# An antibody Fv against a DUF1488 domain-containing protein

The target, a DUF1488 domain-containing protein: MSLTFPNTSRSFDEIRNVVRFTGYDGMFEVKFFVDATALVKTAASKVSEADCLRAFDAARARIQVAATRLYSPKRGTIYTLSAADLV

The starting Fv, with heavy (H:) and light (L:) chains each numbered sequentially: VH: QVQLVQSGAEVKKPGASVKVSCKASGYTFTNSYINWMRQAPGQGLEWMGWIITIKGIPTYADKFQGRVTFTLDTSISTAYMELSRLRSDDTAVYYCARQVILGPYLDYWGQGTLVTVSS VL: DVVMTQSPLSLPVTLGQPASISCRSSQSLALEEDGNNLHWYLQKPGQSPQLLIYLADFRDSGVPDRFSGSGSGTDFTLKISRVEAEDVGVYYCMQGTDLRFTFGQGTKLEIK

Modelled complex:
Amino acid sequence: MSLTFPNTSRSFDEIRNVVRFTGYDGMFEVKFFVDATALVKTAASKVSEADCLRAFDAARARIQVAATRLYSPKRGTIYTLSAADLV
Amino acid sequence: QVQLVQSGAEVKKPGASVKVSCKASGYTFTNSYINWMRQAPGQGLEWMGWIITIKGIPTYADKFQGRVTFTLDTSISTAYMELSRLRSDDTAVYYCARQVILGPYLDYWGQGTLVTVSS
Amino acid sequence: DVVMTQSPLSLPVTLGQPASISCRSSQSLALEEDGNNLHWYLQKPGQSPQLLIYLADFRDSGVPDRFSGSGSGTDFTLKISRVEAEDVGVYYCMQGTDLRFTFGQGTKLEIK
């Protein structure tokens, strides 16, 4: 019963201003979101997708640790990582 | 627009303490670290530590452990750095800078605060 | 502590000519994925430092494309393809391993 991340893909959701990624608990897919404001500097306009994805890739190990700490089978399969979760 | 505005210049005697403020605006204060650096006249940048703004948990560079204290007032989006038992070689410009939670770099800097320690 | 060593420490350059600044670290700054935990700042005369390059080779917003970063592991380079008067100042590299930052000594770029 451990969360793994065999799928290394991630995507930027411009509308929600988040980066999406996926983990697996056995055969069950678990969806995660990271707020772009945790990844890149805040601007008056929307943040760059390229900058968000670069920052995500650079911080991937820390993000996956936080996701693993937050995940519980009892909480369901969709999670948003807050600033408190990432520190 | 993100801004970090620091308190004004200070003149102190050896043995005293100084407290520098850093007021943030233009972003969610609790989604960051505030880092503190200093720069002695004609010298390079020196990292003093950071504080996690959501938890108020500081980390200090080894050189400053025991003499520096970082605090927050989140109600006014302000970070503080207090340096005690001042010596003449603590004369420097002190900077605060923002770090986003997942970015290991300093994207916005305050204007600096000159602290002069004269005997 | 990770030691950062810059060279040269003083860099006089003719306007319009290229400039190159080296930064070496005592430990590898390579990240598990692609990227390196090495960043560049410019401190113009009388100003605070400003971020130029992050993660070795990504320009910060608003930084002209004549600035580029390269390198990996322990060896890094900042290049300016054509130096302009506004590029005068002190350039610092910084490493971010374990979020315990250290800076290089600085490279003072001047127009000769």
């Amino acid at each position: 019963m451990s969360l793994t991340f065999p799928n290394t893909s991630r995507s930027f959701d411009e509308i929600r201003n988040v980066v999406r990624f996926t983990g697996y608990d056995g055969m069950f897919e678990v969806k995660f979101f990271v707020d772009a404001t945790a990844l890149v500097k805040t601007a008056a306009s929307k943040v760059s997708e390229a900058d968000c994805l670069r920052a995500f890739d650079a911080a991937r190990a820390r993000i996956q640790v936080a996701a693993t700490r937050l995940y519980s089978p009892k909480r369901g399969t969709i999670y948003t990582l807050s600033a408190a979760d990432l520190v | 627009q993100v801004q970090l505005v620091q308190s004004g210049a200070e003149v102190k005697k050896p043995g005293a303490s100084v407290k520098v403020s850093c007021k943030a605006s233009g972003y969610t204060f609790t989604n960051s670290y505030i880092n503190w650096m200093r720069q002695a006249p004609g010298q390079g940048l020196e990292w003093m530590g950071w504080i996690i703004t959501i938890k108020g948990i500081p980390t200090y560079a080894d050189k400053f452990q025991g003499r520096v204290t970082f605090t927050l007032d989140t109600s006014i989006s302000t970070a503080y750095m207090e340096l005690s038992r001042l010596r003449s070689d603590d004369t420097a410009v002190y900077y605060c800078a923002r770090q986003v939670i997942l970015g290991p770099y300093l994207d916005y800097w305050g204007q600096g605060t000159l602290v002069t320690v004269s005997s | 502590d990770v030691v950062m060593t810059q060279s040269p420490l003083s860099l006089p350059v003719t306007l319009g000519q290229p400039a190159s600044i080296s930064c070496r670290s005592s430990q590898s700054l390579a990240l598990e994925e692609d990227g390196n935990n090495l960043h560049w700042y410019l401190q113009k005369p009388g100003q605070s430092p400003q971020l130029l390059i992050y993660l070795a080779d990504f320009r910060d917003s608003g930084v002209p494309d004549r600035f580029s970063g390269s390198g990996s592991g322990t060896d890094f380079t900042l290049k300016i393809s054509r130096v302009e008067a506004e590029d005068v100042g002190v350039y610092y590299c910084m490493q971010g391993t374990d979020l315990r930052f250290t800076f290089g000594q600085g490279t003072k770029l001047e127009i000769k």

Every structure and binding verdict here comes from a computed prediction of the interface, not from measurement.

## CDR-H3 and its neighbors

Variant 1 combines H:Ile101Leu, L:Leu31Ile and L:Asp57Ser, and is a poorer predicted binder than the starting design, which remains the incumbent. In that design, H:Ile101 rests against target Leu86 and Val87 and hydrogen-bonds through its backbone to target Arg62. L:Leu31 meets target Ala58, while L:Asp57 has no lasting partner. The model cannot place the variant reliably, so the cause is unclear.

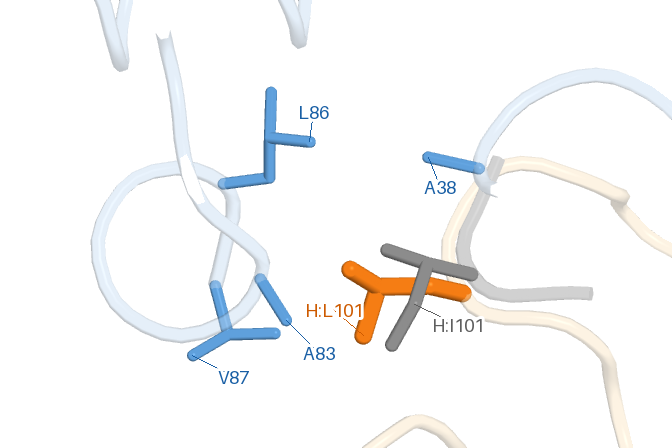
H:Ile101Leu, with the old side chain in gray, the new one in orange, and target Ala38, Ala83, Leu86 and Val87 in blue. These views use one predicted model apiece and draw its polar contacts as dashes; the discussion ignores those that don't recur across predictions.

In variant 2, H:Lys55Phe, H:Arg98Leu and H:Tyr108Trp are together computed to be unfavorable. In the incumbent, H:Lys55 of CDR-H2 lies against target Val87, and H:Tyr108 against target Lys41, which H:Arg98 only grazes. Trading two positive charges for hydrophobic groups and enlarging a ring yields no dependable complex.

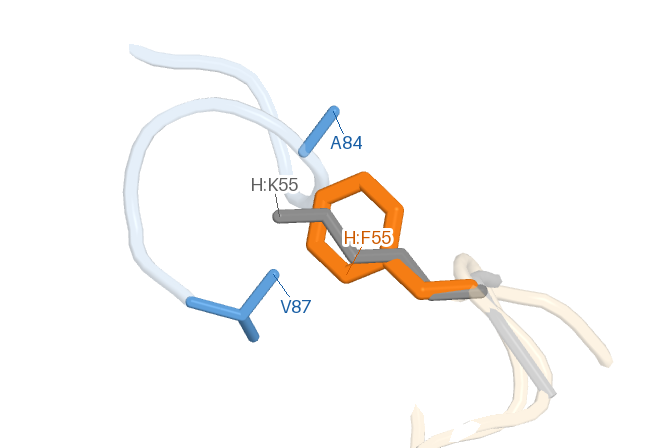
H:Lys55Phe, overlaid on the earlier design's pose, beside target Ala84 and Val87.

Variant 3 carries H:Leu102Val, H:Gly103Trp, H:Tyr105Ile and H:Tyr108Thr, and is predicted to impair binding. H:Leu102 normally nestles among target Ala38, Leu39, Ala59, Ile63 and Leu86, with a backbone-to-backbone hydrogen bond to Ala38. Valine may underfill this hydrophobic patch, or tryptophan may crowd the loop where glycine just brushed the target. Without a trustworthy structure, both ideas are conjecture.

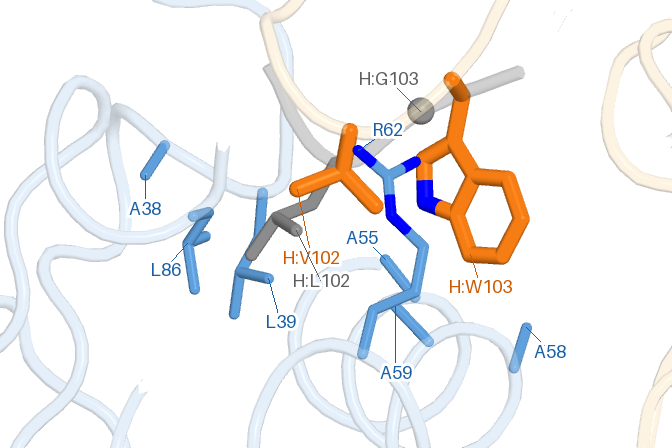
H:Leu102Val and H:Gly103Trp among target Ala38, Leu39, Ala55, Ala58, Ala59, Arg62 and Leu86.

With H:Ile101Trp, H:Leu102Phe and H:Gly103Tyr, variant 4 is less likely to bind, by the model. The original stretch fits closely enough for its backbone to hydrogen-bond with target Ala38 and Arg62. Three consecutive aromatics may be too bulky for that approach, though their placement is unresolved.

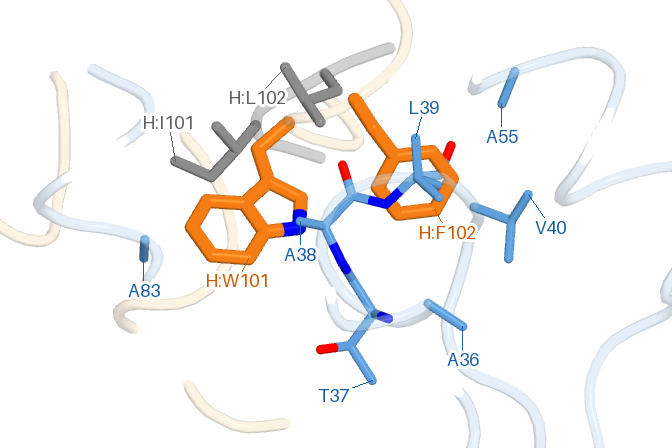
H:Leu102Phe and H:Ile101Trp, overlaid on the earlier design's pose, with target Ala36 through Val40, Ala55 and Ala83.

Variant 5 introduces H:Arg98Glu, H:Leu102Trp, H:Tyr108Asp and L:Leu55Asp, a set predicted to be harmless but no real gain. The new heavy-chain acids form salt bridges with target Lys41, and L:Asp55 pairs with target Arg54 where leucine met Ala58. H:Trp102 keeps the leucine's contacts and also reaches target Arg62 and Ala66, so this site can hold a large ring. However, L:Asp60 loses its salt bridge to target Lys41, and H:Ile101 leaves target Val87. The gains and losses may cancel, and the mutations are not kept.

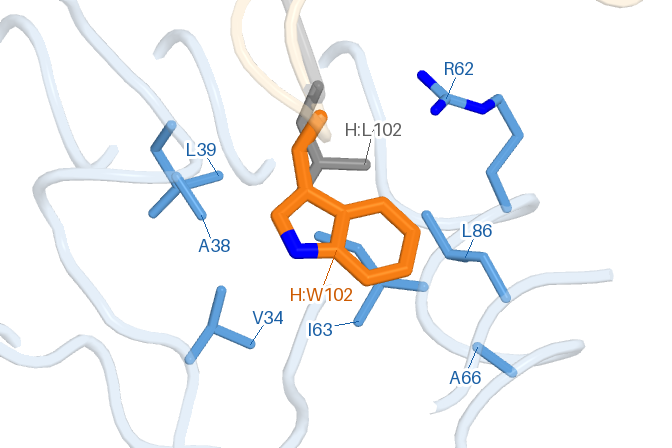
H:Leu102Trp with target Val34, Ala38, Leu39, Arg62, Ile63, Ala66 and Leu86.

## The flanks at target Arg54 and Ala84

H:Val100Pro, H:Tyr108Phe, L:Leu31Pro and L:Phe58Ser make up variant 6 and are predicted to be harmful. The original residues touch target Ala38, Lys41, Ala58 and Arg54, respectively. The prolines may distort their loops, and serine offers Arg54 much less surface than a ring does, but no firm binding geometry emerges to check this.

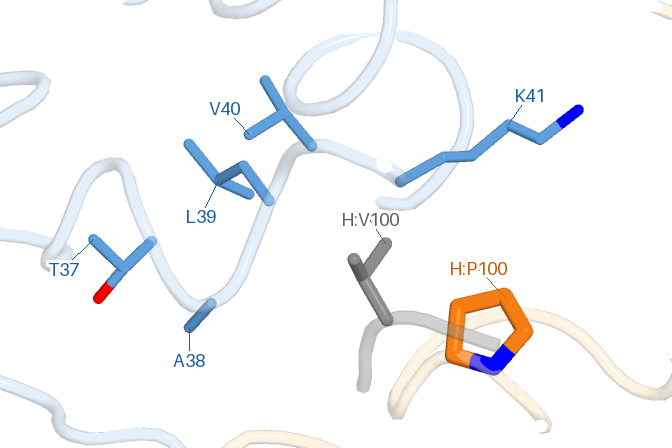
H:Val100Pro alongside target Thr37 through Lys41.

Variant 7, with H:Gly26Asn, H:Thr30Asn and L:Phe58Val, is a poorer predicted binder. The two CDR-H1 positions have little or no contact with the target, whereas L:Phe58 in CDR-L2 leans on target Arg54. Losing that ring is a plausible cost, although the mutation is not tested alone and the new contacts are uncertain.

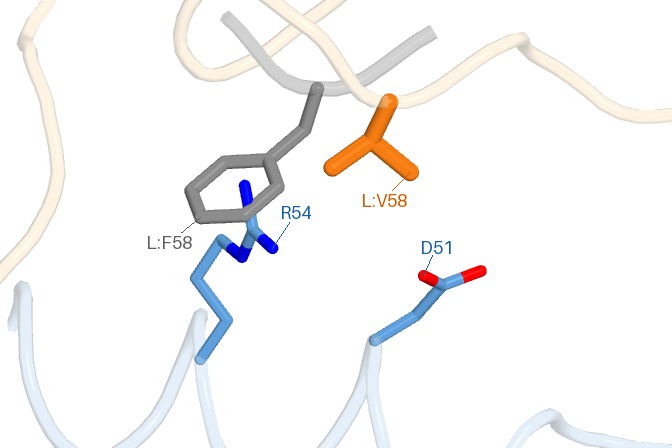
L:Phe58Val near target Asp51 and Arg54.

Variant 8 brings together H:Thr30Arg, H:Ile54Val, H:Ile101Leu and L:Thr97Leu, and is computed to be unfavorable. The conservative swaps affect residues lying on target Ala84, Leu86 and Val87, while the other two add bulk where there was hardly any contact. The variant has no settled position on the target, and the old contacts do not explain why.

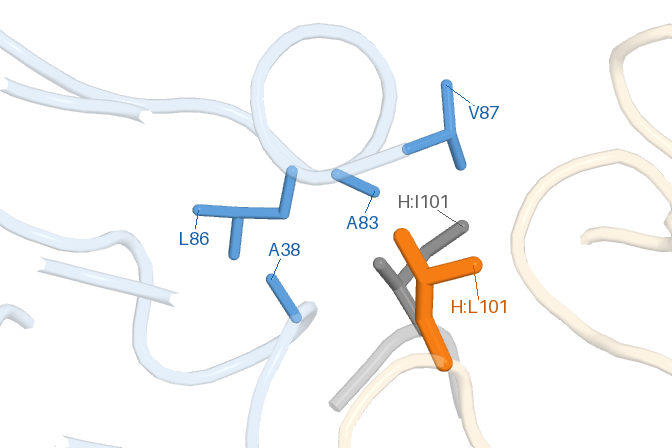
H:Ile101Leu with target Ala38, Ala83, Leu86 and Val87.

In variant 9, H:Ile54Trp, H:Lys55Leu, H:Val100Trp and H:Leu102Glu are predicted to impair binding. The tryptophans replace smaller side chains already touching target Ala84 and Ala38. Glutamate would bring a charge into the patch around target Leu39, Ile63 and Leu86, where shedding water is probably costly. The modelled complex is too uncertain to separate these effects.

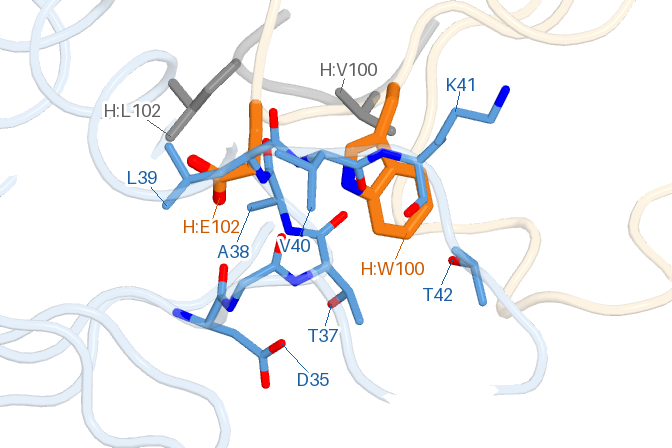
H:Leu102Glu and H:Val100Trp, overlaid on the earlier design's pose, beside target Asp35 through Thr42.

The model finds variant 10, bearing H:Ile54His, H:Asp107Gly, L:Tyr54Ile and L:Leu55Lys, less likely to bind. It removes an acid beside target Lys41 and puts a positive charge where leucine met target Ala58, a helical turn from Arg54. Both changes could suit these basic surroundings poorly, but no reliable structure supports the inference.

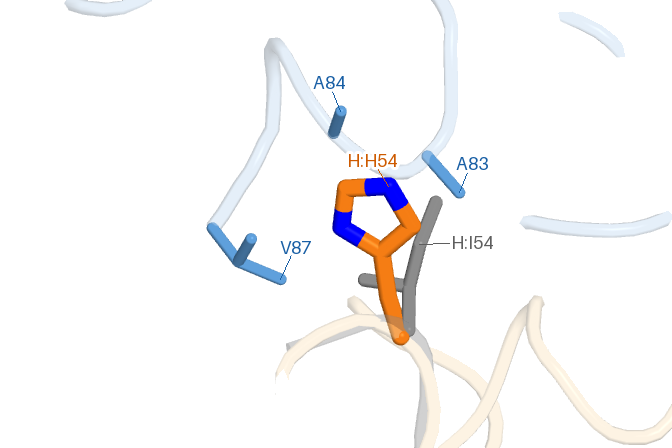
H:Ile54His, overlaid on the earlier design's pose, with target Ala83, Ala84 and Val87.

## CDR-H1, CDR-H3 and CDR-L1 against the target helices

Variant 11 makes the mutations H:Asn31Tyr, H:Ile101Leu, H:Pro104Leu and L:Gly35Leu, and is a far better predicted binder, becoming the incumbent. Where asparagine only skimmed the surface, H:Tyr31 covers target Thr37, Ala38 and Ala83. H:Leu101 retains the isoleucine's contacts and adds target Ala38 and Ala83. Two previously idle positions also engage, H:Leu104 with target Ala58 and L:Leu35 with target Arg54, Asp57 and Ala58. Elsewhere, H:Lys55 gains a hydrogen bond to the backbone of target Ala84, while some light-chain packing on target Arg60 and Lys41 is lost.

Broader coverage of small, nonpolar helix residues probably explains the gain. No single mutation can claim it, and H:Ile101Leu also appears in two unfavorable variants.

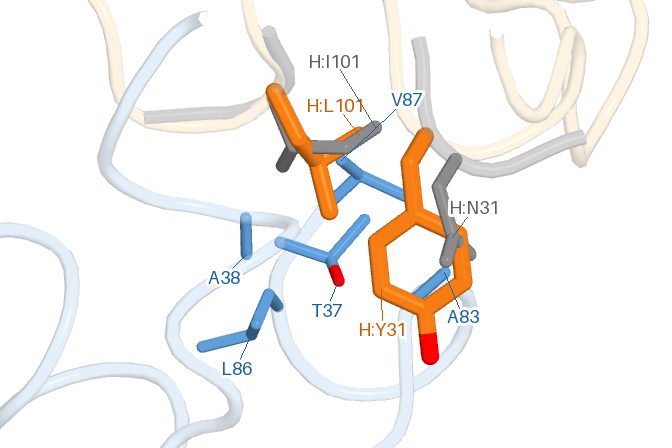
H:Ile101Leu and H:Asn31Tyr with target Thr37, Ala38, Ala83, Leu86 and Val87.

Variant 12 adds H:Ile54Trp, H:Arg98Glu and H:Leu102Tyr to this incumbent and is computed to be strongly unfavorable. The replaced residues contact target Ala83 and Ala84, Lys41, and the Leu39 patch, respectively, and no credible complex remains. Variant 5 tolerates H:Glu98 and H:Trp102 in a different background, so size at H:102 is an incomplete explanation. Burying the tyrosine hydroxyl or crowding CDR-H2 may be the problem.

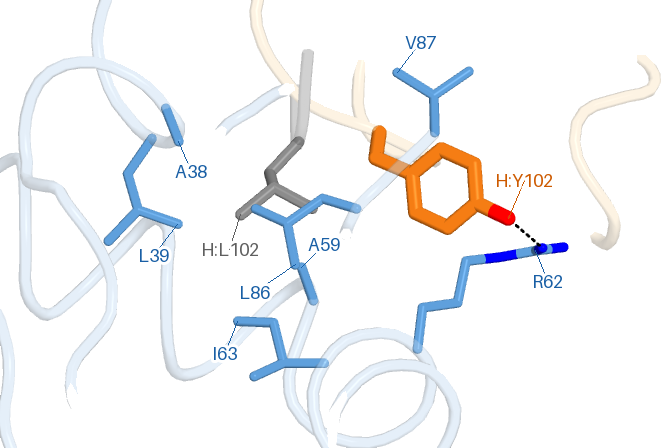
H:Leu102Tyr among target Ala38, Leu39, Ala59, Arg62, Ile63, Leu86 and Val87.

H:Asp107Ser, L:Leu35Phe and L:Phe58Pro, combined in variant 13, are predicted to be harmful. All three positions keep their target partners, and the losses occur elsewhere. H:Leu104 and L:Leu31 lose touch with target Ala58, and the incumbent's salt bridge from L:Glu32 to target Arg60 disappears. A ring at L:35 may push its neighbors away from the helix.

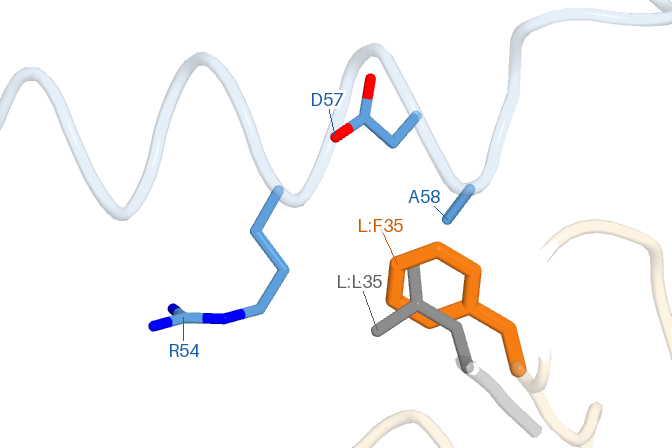
L:Leu35Phe against target Arg54, Asp57 and Ala58.

Variant 14 contains L:Leu35Tyr, L:Tyr54Asn and L:Leu99Asp, and is less likely to bind, by the model. Framework position L:54 loses its hydrogen bond to target Arg54, and L:99 in CDR-L3 no longer touches target Arg62, despite its now complementary charge. L:Tyr35 keeps the leucine's partners, but H:Leu104 again leaves target Ala58 and L:Glu32 releases target Arg60. The repetition suggests that an aromatic at L:35 disturbs the surrounding fit.

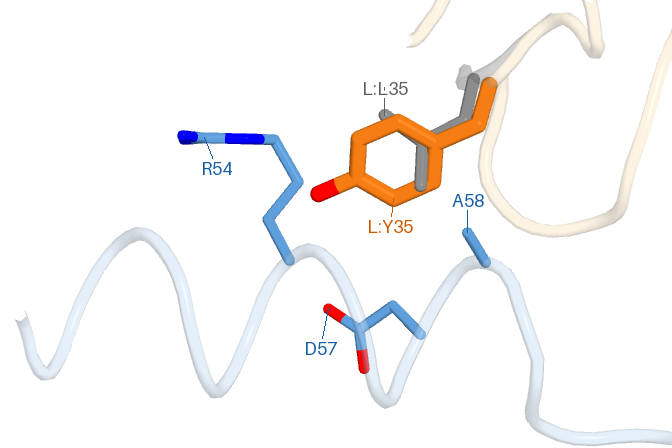
L:Leu35Tyr against target Arg54, Asp57 and Ala58.

In variant 15, H:Thr30Met, H:Tyr31Gly, H:Leu101Trp and L:Leu35Tyr are predicted to impair binding severely. Glycine removes the ring covering target Thr37, Ala38 and Ala83, while tryptophan may overfill the neighboring site beside target Leu86 and Val87. This reading rests on the incumbent's contacts, because the variant cannot be positioned with confidence.

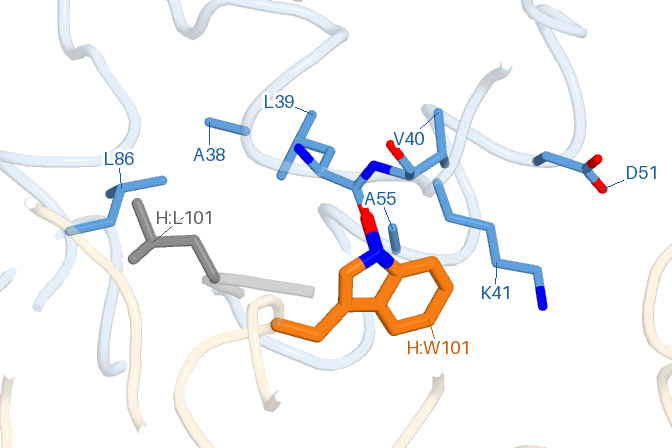
H:Leu101Trp with target Ala38 through Lys41, Asp51, Ala55 and Leu86.

## CDR-H2 and CDR-L2

Variant 16 combines H:Ile52Val, H:Ile54Val and L:Phe58Tyr, which are predicted to improve binding and are kept. H:Val52 still meets target Val87, and H:Val54 adds Val87 to its contacts with target Ala83 and Ala84. L:Tyr58 stays against target Arg54. Smaller side chains may let CDR-H2 settle closer to the target's C-terminal end, but the contacts change little and do not single out a cause.

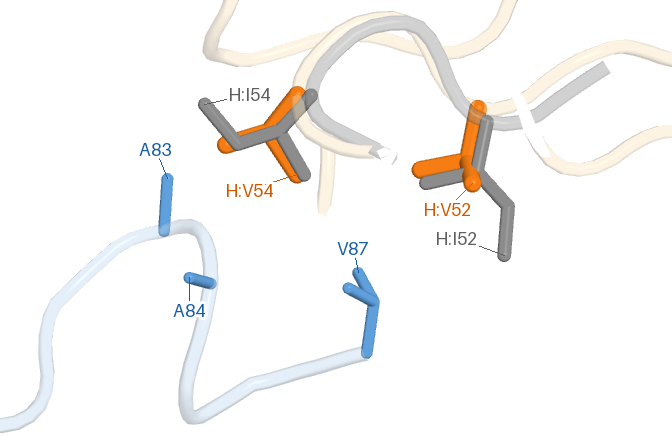
H:Ile54Val and H:Ile52Val with target Ala83, Ala84 and Val87.

## The whole interface

Variant 16 is the best design overall, a far better predicted binder than the start, with a confidently modelled interface. It carries H:Asn31Tyr, H:Ile52Val, H:Ile54Val, H:Ile101Leu, H:Pro104Leu, L:Gly35Leu and L:Phe58Tyr.

Its sequence: VH: QVQLVQSGAEVKKPGASVKVSCKASGYTFTYSYINWMRQAPGQGLEWMGWIVTVKGIPTYADKFQGRVTFTLDTSISTAYMELSRLRSDDTAVYYCARQVLLGLYLDYWGQGTLVTVSS VL: DVVMTQSPLSLPVTLGQPASISCRSSQSLALEEDLNNLHWYLQKPGQSPQLLIYLADYRDSGVPDRFSGSGSGTDFTLKISRVEAEDVGVYYCMQGTDLRFTFGQGTKLEIK

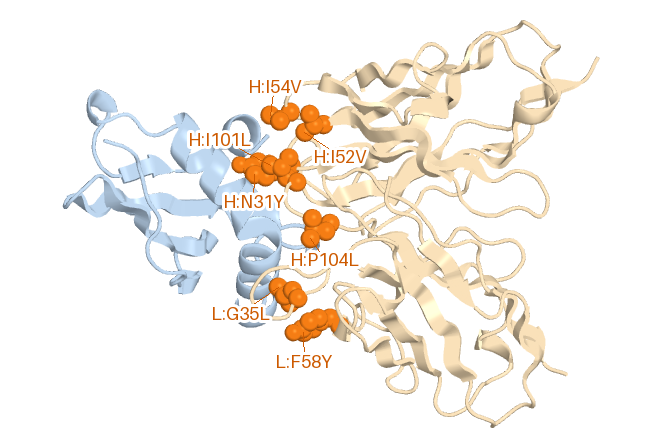
The final complex, with the target in pale blue, the binder in pale orange, and side chains that differ from the start as orange spheres.

The predictions favor a hydrophobic center, with leucines at H:101 and H:102 covering target Ala38, Leu39, Ile63, Leu86 and Val87 while the loop backbone hydrogen-bonds to target Ala38 and Arg62. Around it, they favor tyrosine at H:31 over target Thr37 and Ala83, leucines at H:104 and L:35 over target Ala58, and compact valines at H:52 and H:54 beside target Val87. At the basic edge, the preferred design keeps aromatics at L:54 and L:58 against target Arg54, and acids at L:32 and L:60 paired with target Arg60 and Lys41.

Because mutations always come in groups, the cautions are inferences. The predictions argue against prolines at contacting positions, a shorter or more polar side chain at H:102, aromatics at H:54, H:101, H:103 or L:35, and loss of the ring at L:58. New salt bridges come with no net predicted gain in the one variant that forms them at its mutated positions; the largest gain accompanies wider, close-fitting nonpolar coverage of the target's helices.